A tryptophan on a helix of the target, a Fis family transcriptional regulator from Burkholderiaceae, lay at the heart of the site chosen for this nanobody. Binding was never measured, and all structures and effects described here came from computational prediction.

Target sequence: MSLEYHLMLEALRTGHGDGRMASRLVEILFLAEFLHEAGYGDGDPERFEQIEAALARCSQRGNTTGDWHITDDDDHVRVAQLLTVHDQQLACAPLQAVAFATERLWQLVAKTAVTGALIQKAA

Starting nanobody: QVQLVESGGGLVQAGGSLRLSCAASGFTSSNYGMAWFRRAPGKEREFVAAIDSSYDTPYYTDSVKGRFTISRDHAKNTVSLQMNSLRPEDTAVYYCARSSSLDGFVLPSDLDYWGQGTRVTVSA

Here is the predicted structure of the unmutated complex.
């Protein structure tokens, strides 16, 4: 599970990622926020806002240039922190909590056209 | 050669029922999530229902909860959408989609394979 997400982050760090990988990380961000609201993981709202901004920069660059590279070391660290928090959440959250967070994500998608728009709507 | 084929669409009166089917072929694994989307005339494609690969956990958009049921037949490698209490606003072309992810839960960005769609018309 978590290995796939870390490989996506590495691809974005090295300039070999694409918009789908960035969209997947945005979805993980929303899942992590939902699970944190349910009491799982060590995140906080300020950290999630910083991670959202990092993914927004990546998505903006990718949408305008075709280059989905995460070039800023601080942005890479923030996305790596997201994956660490989410790994903790998946290790401790019961299946039902993960399913409920997943349902919340699908409801959010139902109200937007594409995953990339989720970041724009949140900003 | 991978393929998703929807069937079961048609014309039905409001209050009626239809059962859509999505048959998958050419895939080397049966352990993928599946979803249904629909596109009404003049509107963008919207999420309807999804089913996870490992736990068959269903997810529904609010407007269809209690009326639609997504299910999987593992023996036939098909996913179905039972649509009850149909309303004119359910009129759309319905598309099935299949996840490329090996995760147990299906996420929106994982949907890489799409069918051509089946038309559902609900008359008043």
């Amino acid at each position: 599970m978590s290995l796939e997400y870390h490989l996506m982050l590495e691809a974005l760090r090295t300039g070999h990622g694409d918009g789908r990988m960035a969209s997947r990380l945005v979805e993980i961000l929303f899942l992590a926020e939902f699970l944190h609201e349910a009491g799982y993981g060590d995140g906080d709202p300020e950290r999630f806002e910083q991670i959202e901004a990092a993914l927004a920069r990546c998505s903006q660059r990718g949408n305008t240039t075709g280059d989905w590279h995460i070039t800023d070391d601080d942005d890479h660290v923030r996305v790596a922190q997201l994956l660490t928090v989410h790994d903790q959440q998946l290790a401790c959250a019961p299946l039902q909590a993960v399913a409920f967070a997943t349902e919340r994500l699908w409801q959010l998608v139902a109200k937007t056209a594409v995953t990339g728009a989720l970041i724009q709507k949140a900003a | 050669q991978v393929q998703l084929v929807e069937s079961g669409g048609g014309l039905v009166q409001a209050g009626g029922s239809l059962r859509l089917s999505c048959a998958a072929s050419g895939f080397t694994s049966s352990n993928y999530g599946m979803a249904w989307f629909r596109r009404a005339p003049g509107k963008e494609r919207e999420f309807v229902a999804a089913i996870d690969s490992s736990y068959d956990t269903p997810y529904y958009t609010d407007s269809v909860k209690g009326r639609f049921t997504i299910s999987r037949d593992h023996a036939k490698n098909t996913v179905s959408l039972q649509m009850n209490s149909l309303r004119p606003e359910d009129t759309a072309v319905y598309y099935c989609a299949r996840s490329s992810s090996l995760d147990g839960f299906v996420l929106p960005s994982d949907l890489d394979y799409w069918g051509q769609g089946t038309r559902v018309t609900v008359s008043a």

Numbering is sequential along each chain rather than by an antibody scheme, and all substitutions are in the binder. At the start, target W106 was surrounded by the binder's framework F37 and F47, CDR2 A50 and Y59, and CDR3 V106, P108 and L111. Aspartates in CDR3 paired with target R20 and R24.

In trial 1, D110N in CDR3 was expected to weaken binding. The aspartate had formed salt bridges with target R20 and R24, which a neutral amide cannot do. The variant could not be placed reliably, so the cause remained uncertain.

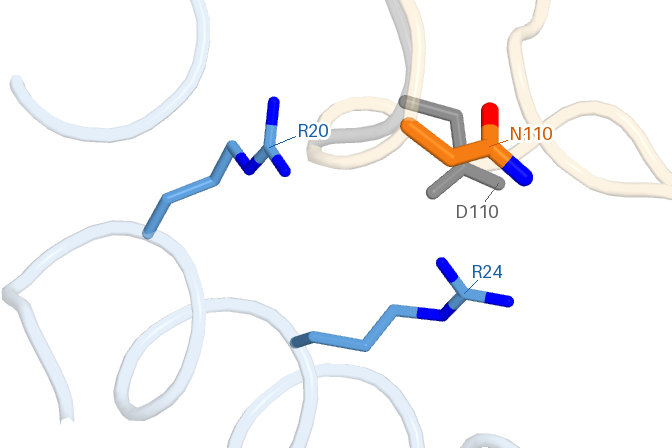
D110N beside target R20 and R24, with the old side chain in gray, the new one in orange and target residues in blue. These views use one predicted model apiece and draw its polar contacts as dashes; only those that persist from model to model count as bonds in the text.

Trial 2 combined L102D and D110A in CDR3, and according to the prediction this variant bound better than the starting design. Binder A110 only grazed target R24, while binder D102 sat near the like charge of target E4. The benefit may have come from their neighbors, as binder S100 and D112 gained polar contacts with target R24 and binder S101 hydrogen-bonded to target E4. Both substitutions were carried forward, though neither could be credited alone.

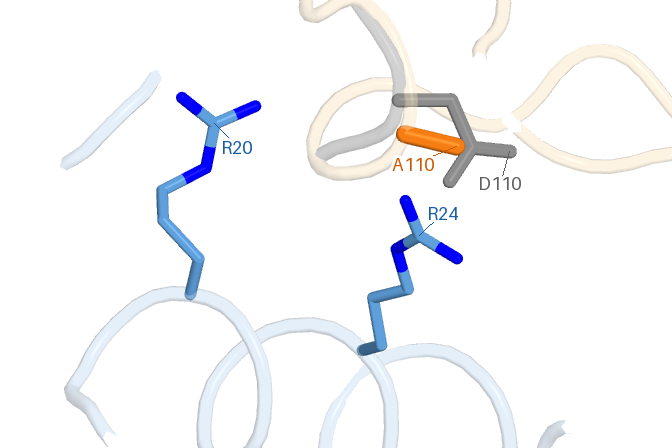
D110A with target R20 and R24.

Trial 3 introduced P108E in CDR3, and next to the best design so far it was predicted to bind far worse. The proline had rested against target E27, L105, W106 and V109. No dependable pose emerged for glutamate, whose charge probably suited neither this largely nonpolar patch nor its acidic edge.

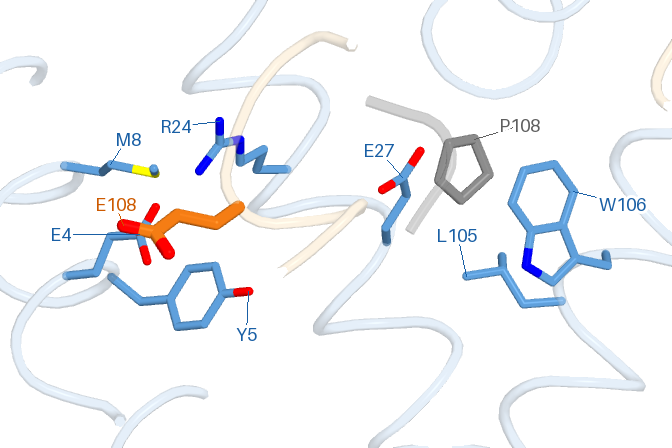
P108E laid onto the earlier pose, with target residues including E27, L105 and W106.

With L107R and P108E together in trial 4, computed affinity fell sharply. Binder L107 had touched target L31, and the doubly charged loop found no convincing placement. P108E had already done comparable harm alone, so the arginine's part was unclear.

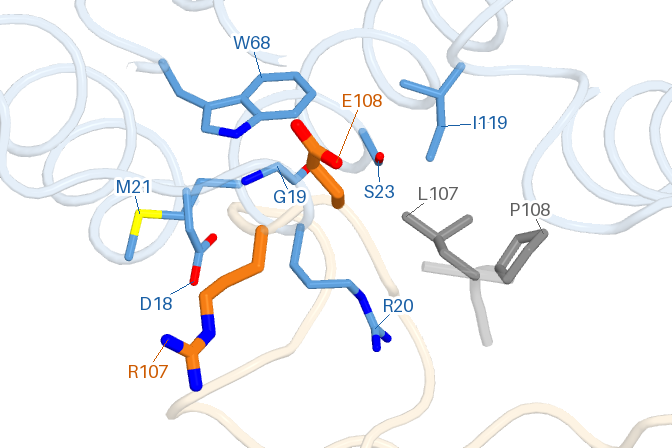
L107R and P108E laid onto the earlier pose, near target D18, R20, M21 and S23.

Checked in silico in trial 5, S109A in CDR3 looked like an upgrade. The serine's side-chain hydrogen bonds to target E27 and the target R24 backbone disappeared. Alanine kept the backbone hydrogen bond to target E27 and nestled against target S23, R24 and E27, suggesting that a close fit mattered more than the hydroxyl. S109A was retained.

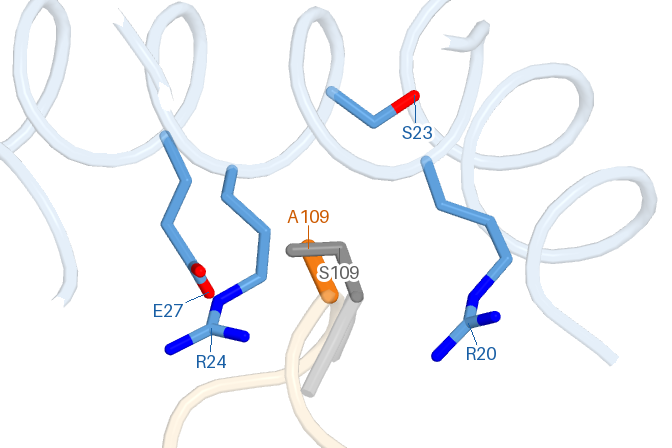
S109A among target R20, S23, R24 and E27.

In trial 6, Y55G in CDR2 was expected to weaken binding greatly. The tyrosine ring had lain against target L95, whereas glycine made no lasting contact. Uncovering that hydrophobic side chain was a likely cost.

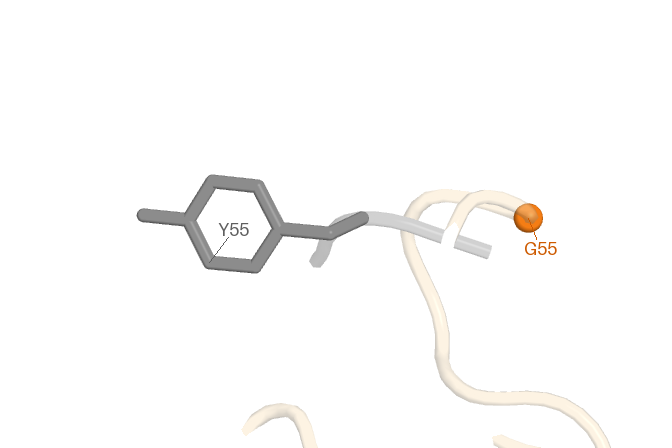
Y55G with the old binder laid onto the new pose and no target residue close enough to draw.

Trial 7 paired L107N with A109T, and the prediction had it binding far worse than the best design so far. Binder L107 had leaned on target E27 and L31, with binder A109 fitted closely alongside. A polar amide at the first position or a branched side chain at the second could have disturbed this, but the variant's pose was too uncertain to tell.

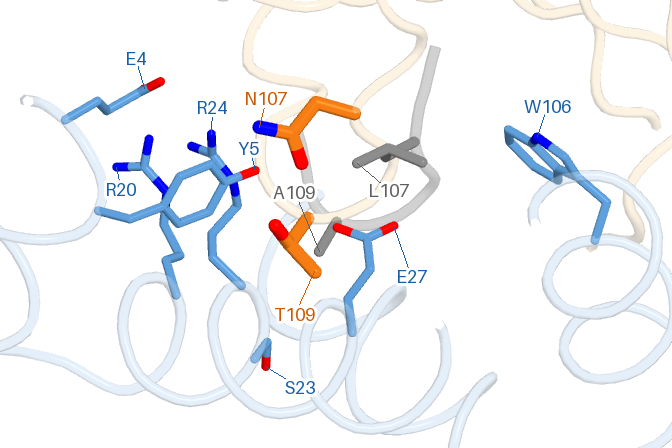
L107N and A109T laid onto the earlier pose, near target S23, R24 and E27.

Trial 8 took L107N alone, and beside the best design so far its modelled binding was far worse. Again no reliable pose emerged. Asparagine was therefore enough to do the damage, probably because it has leucine's approximate size without the nonpolar surface to meet target L31. The effect of A109T stayed unresolved.

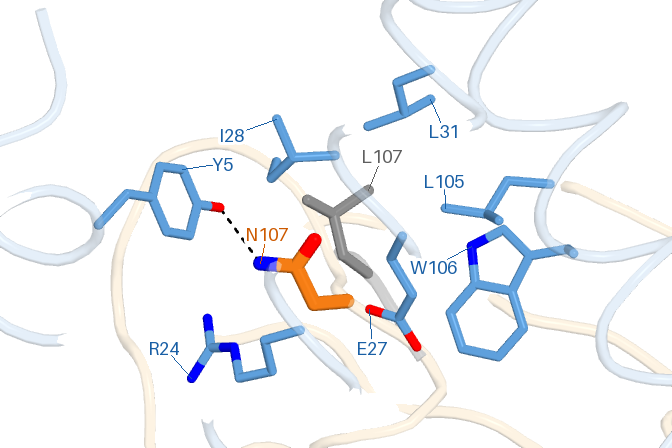
L107N with target residues including E27, I28 and L31.

For Y55N with CDR3 S101R in trial 9, predicted affinity decreased steeply. Binder N55 scarcely reached target L95, echoing the contact lost with glycine. Binder R101 replaced a hydrogen bond to target E4 with a salt bridge, but also brought positive charge near target R24. Either substitution could have contributed.

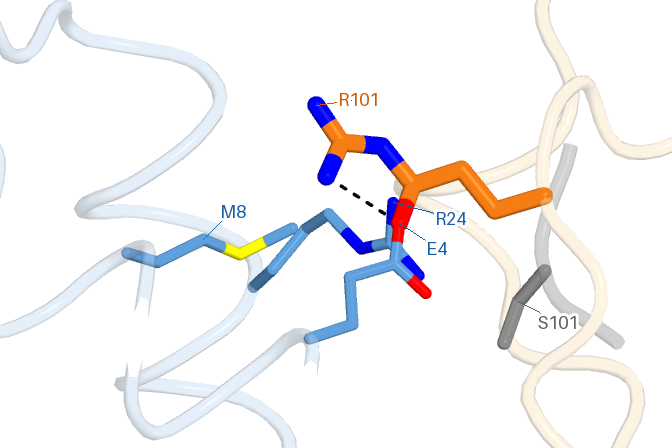
S101R with target E4, M8 and R24.

Tested in silico in trial 10, Y59Q in CDR2 with D112R in CDR3 looked like a major downgrade. Binder Y59 had covered target T102, E103 and W106, and binder D112 had formed a salt bridge with target R20. The variant lacked a trustworthy pose, but losing the ring and setting arginine opposite arginine were both plausible causes.

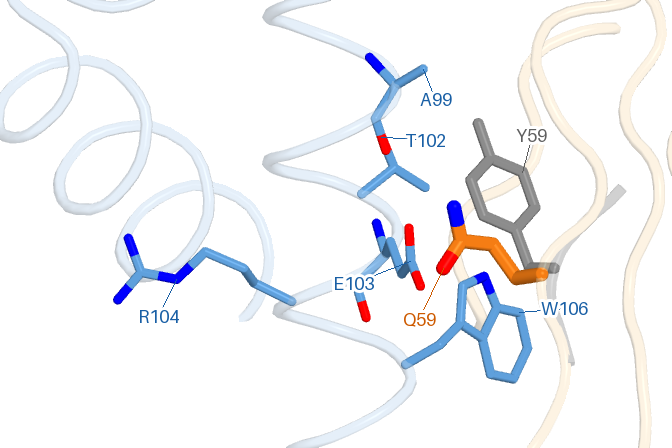
Y59Q laid onto the earlier pose, near target T102, E103 and W106.

In trial 11, V106W and D112W in CDR3 were expected to weaken binding severely. The backbone of binder V106 had hydrogen-bonded to target W106, and the second substitution removed the acid that paired with target R20. Two bulky indoles may also have crowded the loop, although no settled pose was available to show it.

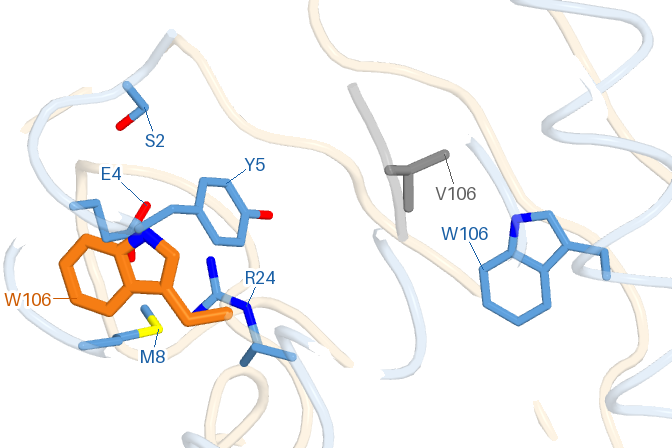
Binder V106W laid onto the earlier pose, with target residues including Y5, M8 and W106.

Trial 12 brought S101W and L107Y, which according to the prediction bound worse than the best design so far. Binder W101 traded the hydrogen bond to target E4 for contact with target M8. Binder Y107 still met target L31 but touched target R24 in place of E27. The added aromatic surface apparently did not repay what was lost.

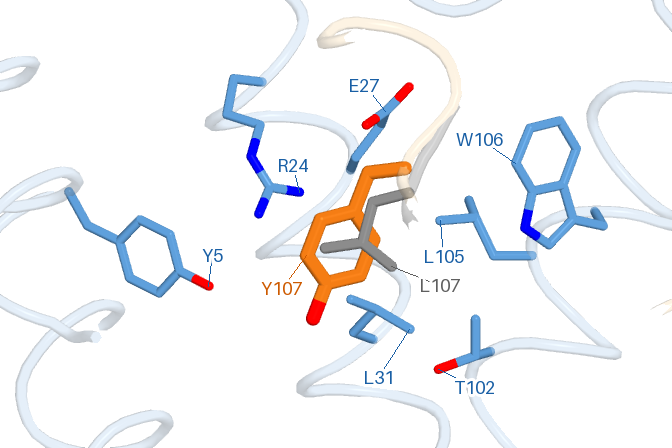
L107Y with target residues including R24, E27 and L31.

Trial 13 made P108L, and compared with the best design so far it was predicted to bind worse. Leucine held on to target W106 and V109, reached target T115 and made a backbone hydrogen bond to target E27, but lost proline's contacts with target L105 and I119. The penalty was milder than with glutamate, consistent with a nonpolar site that preferred a compact ring.

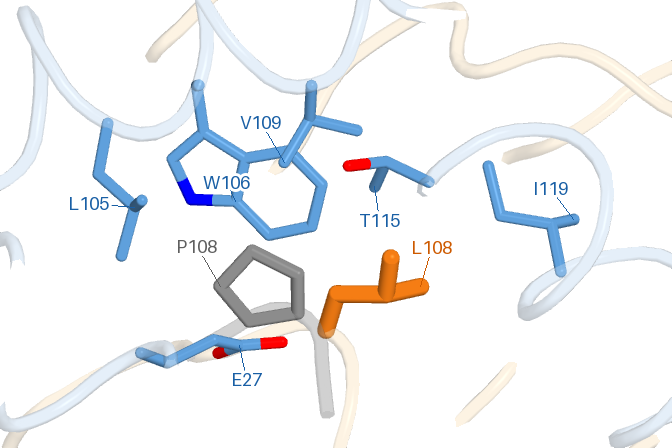
P108L among target E27, L105, W106, V109, T115 and I119.

With D103V and V106R in CDR3 in trial 14, modelled affinity dropped a long way. Binder D103 had only brushed target Y5, while binder V106 had supplied its backbone hydrogen bond to target W106. A long, charged side chain beside that tryptophan may have been disruptive, but the pose was unreliable and neither substitution was isolated.

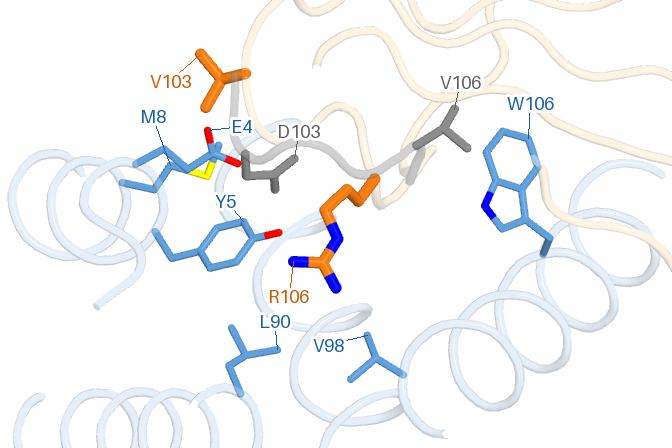
D103V and V106R with target residues including Y5, V98 and W106.

Run in silico in trial 15, Y55L with CDR3 S100E looked like a downgrade. Binder L55 preserved the contact with target L95, while binder E100 lost serine's faint touch on target R24 and formed no salt bridge. The drop was smaller than in the Y55G and Y55N variants, which fitted a need for hydrophobic bulk, though the accompanying substitutions blurred the comparison.

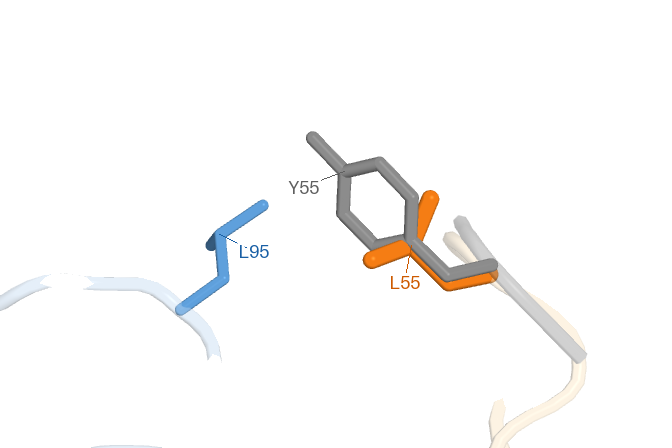
Y55L beside target L95.

In trial 16, V106P was expected to weaken binding markedly. The backbone hydrogen bond to target W106 survived, so the contacts did not explain the result. Proline's restricted backbone may have strained CDR3.

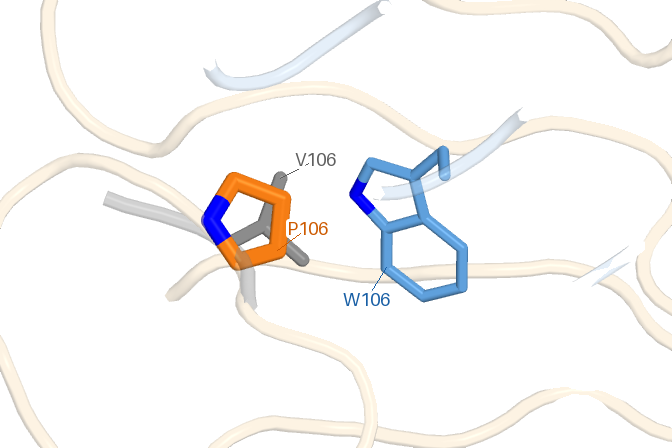
Binder V106P beside target W106.

Trial 17 combined S53A and T57N in CDR2, and the prediction had it binding better than the best design so far. Before and after, binder position 53 made no lasting target contact and position 57 only skimmed target A99. The gains appeared in CDR3, where binder F105 settled against target L95 and A99, and binder V106 against target W106. The effect was presumably indirect, and both substitutions were kept.

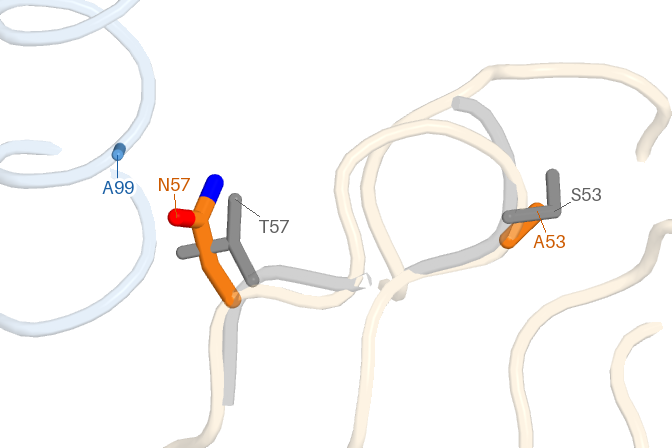
S53A and T57N with target A99.

The best design overall came from trial 17 and carried S53A, T57N, L102D, S109A and D110A. It was predicted to bind far better than the starting nanobody, with moderate confidence in the modelled interface.

Final sequence: QVQLVESGGGLVQAGGSLRLSCAASGFTSSNYGMAWFRRAPGKEREFVAAIDASYDNPYYTDSVKGRFTISRDHAKNTVSLQMNSLRPEDTAVYYCARSSSDDGFVLPAALDYWGQGTRVTVSA

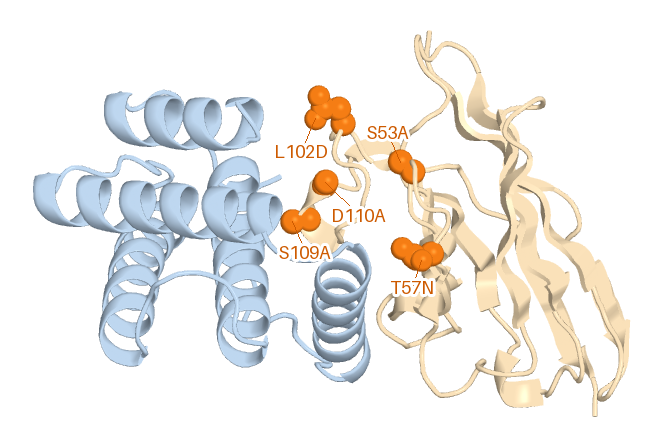
The final complex, with the target in pale blue, the binder in pale orange and side chains that differ from the start as orange spheres.

The predictions favored a binder that enclosed target W106 in nonpolar side chains, here F37, F47, A50, Y59, V106 and P108. Proline was preferred at binder position 108, and valine fared best at 106. On the flanks, they favored binder L107 against target L31, the aromatic binder residues Y55 and F105 against target L95, and a small alanine at binder 109 with its backbone bonded to target E27. Polar contacts completed the interface, joining binder D112 to target R20, binder K65 to target E103 and binder S101 to target E4. An acid at binder 110 was dispensable when alanine arrived together with L102D, although asparagine alone fared worse. The predictions disfavored a polar side chain at binder 107, a charge at 108, proline at 106 and loss of bulk at 55, and no variant that added arginine or tryptophan to CDR3 came out ahead.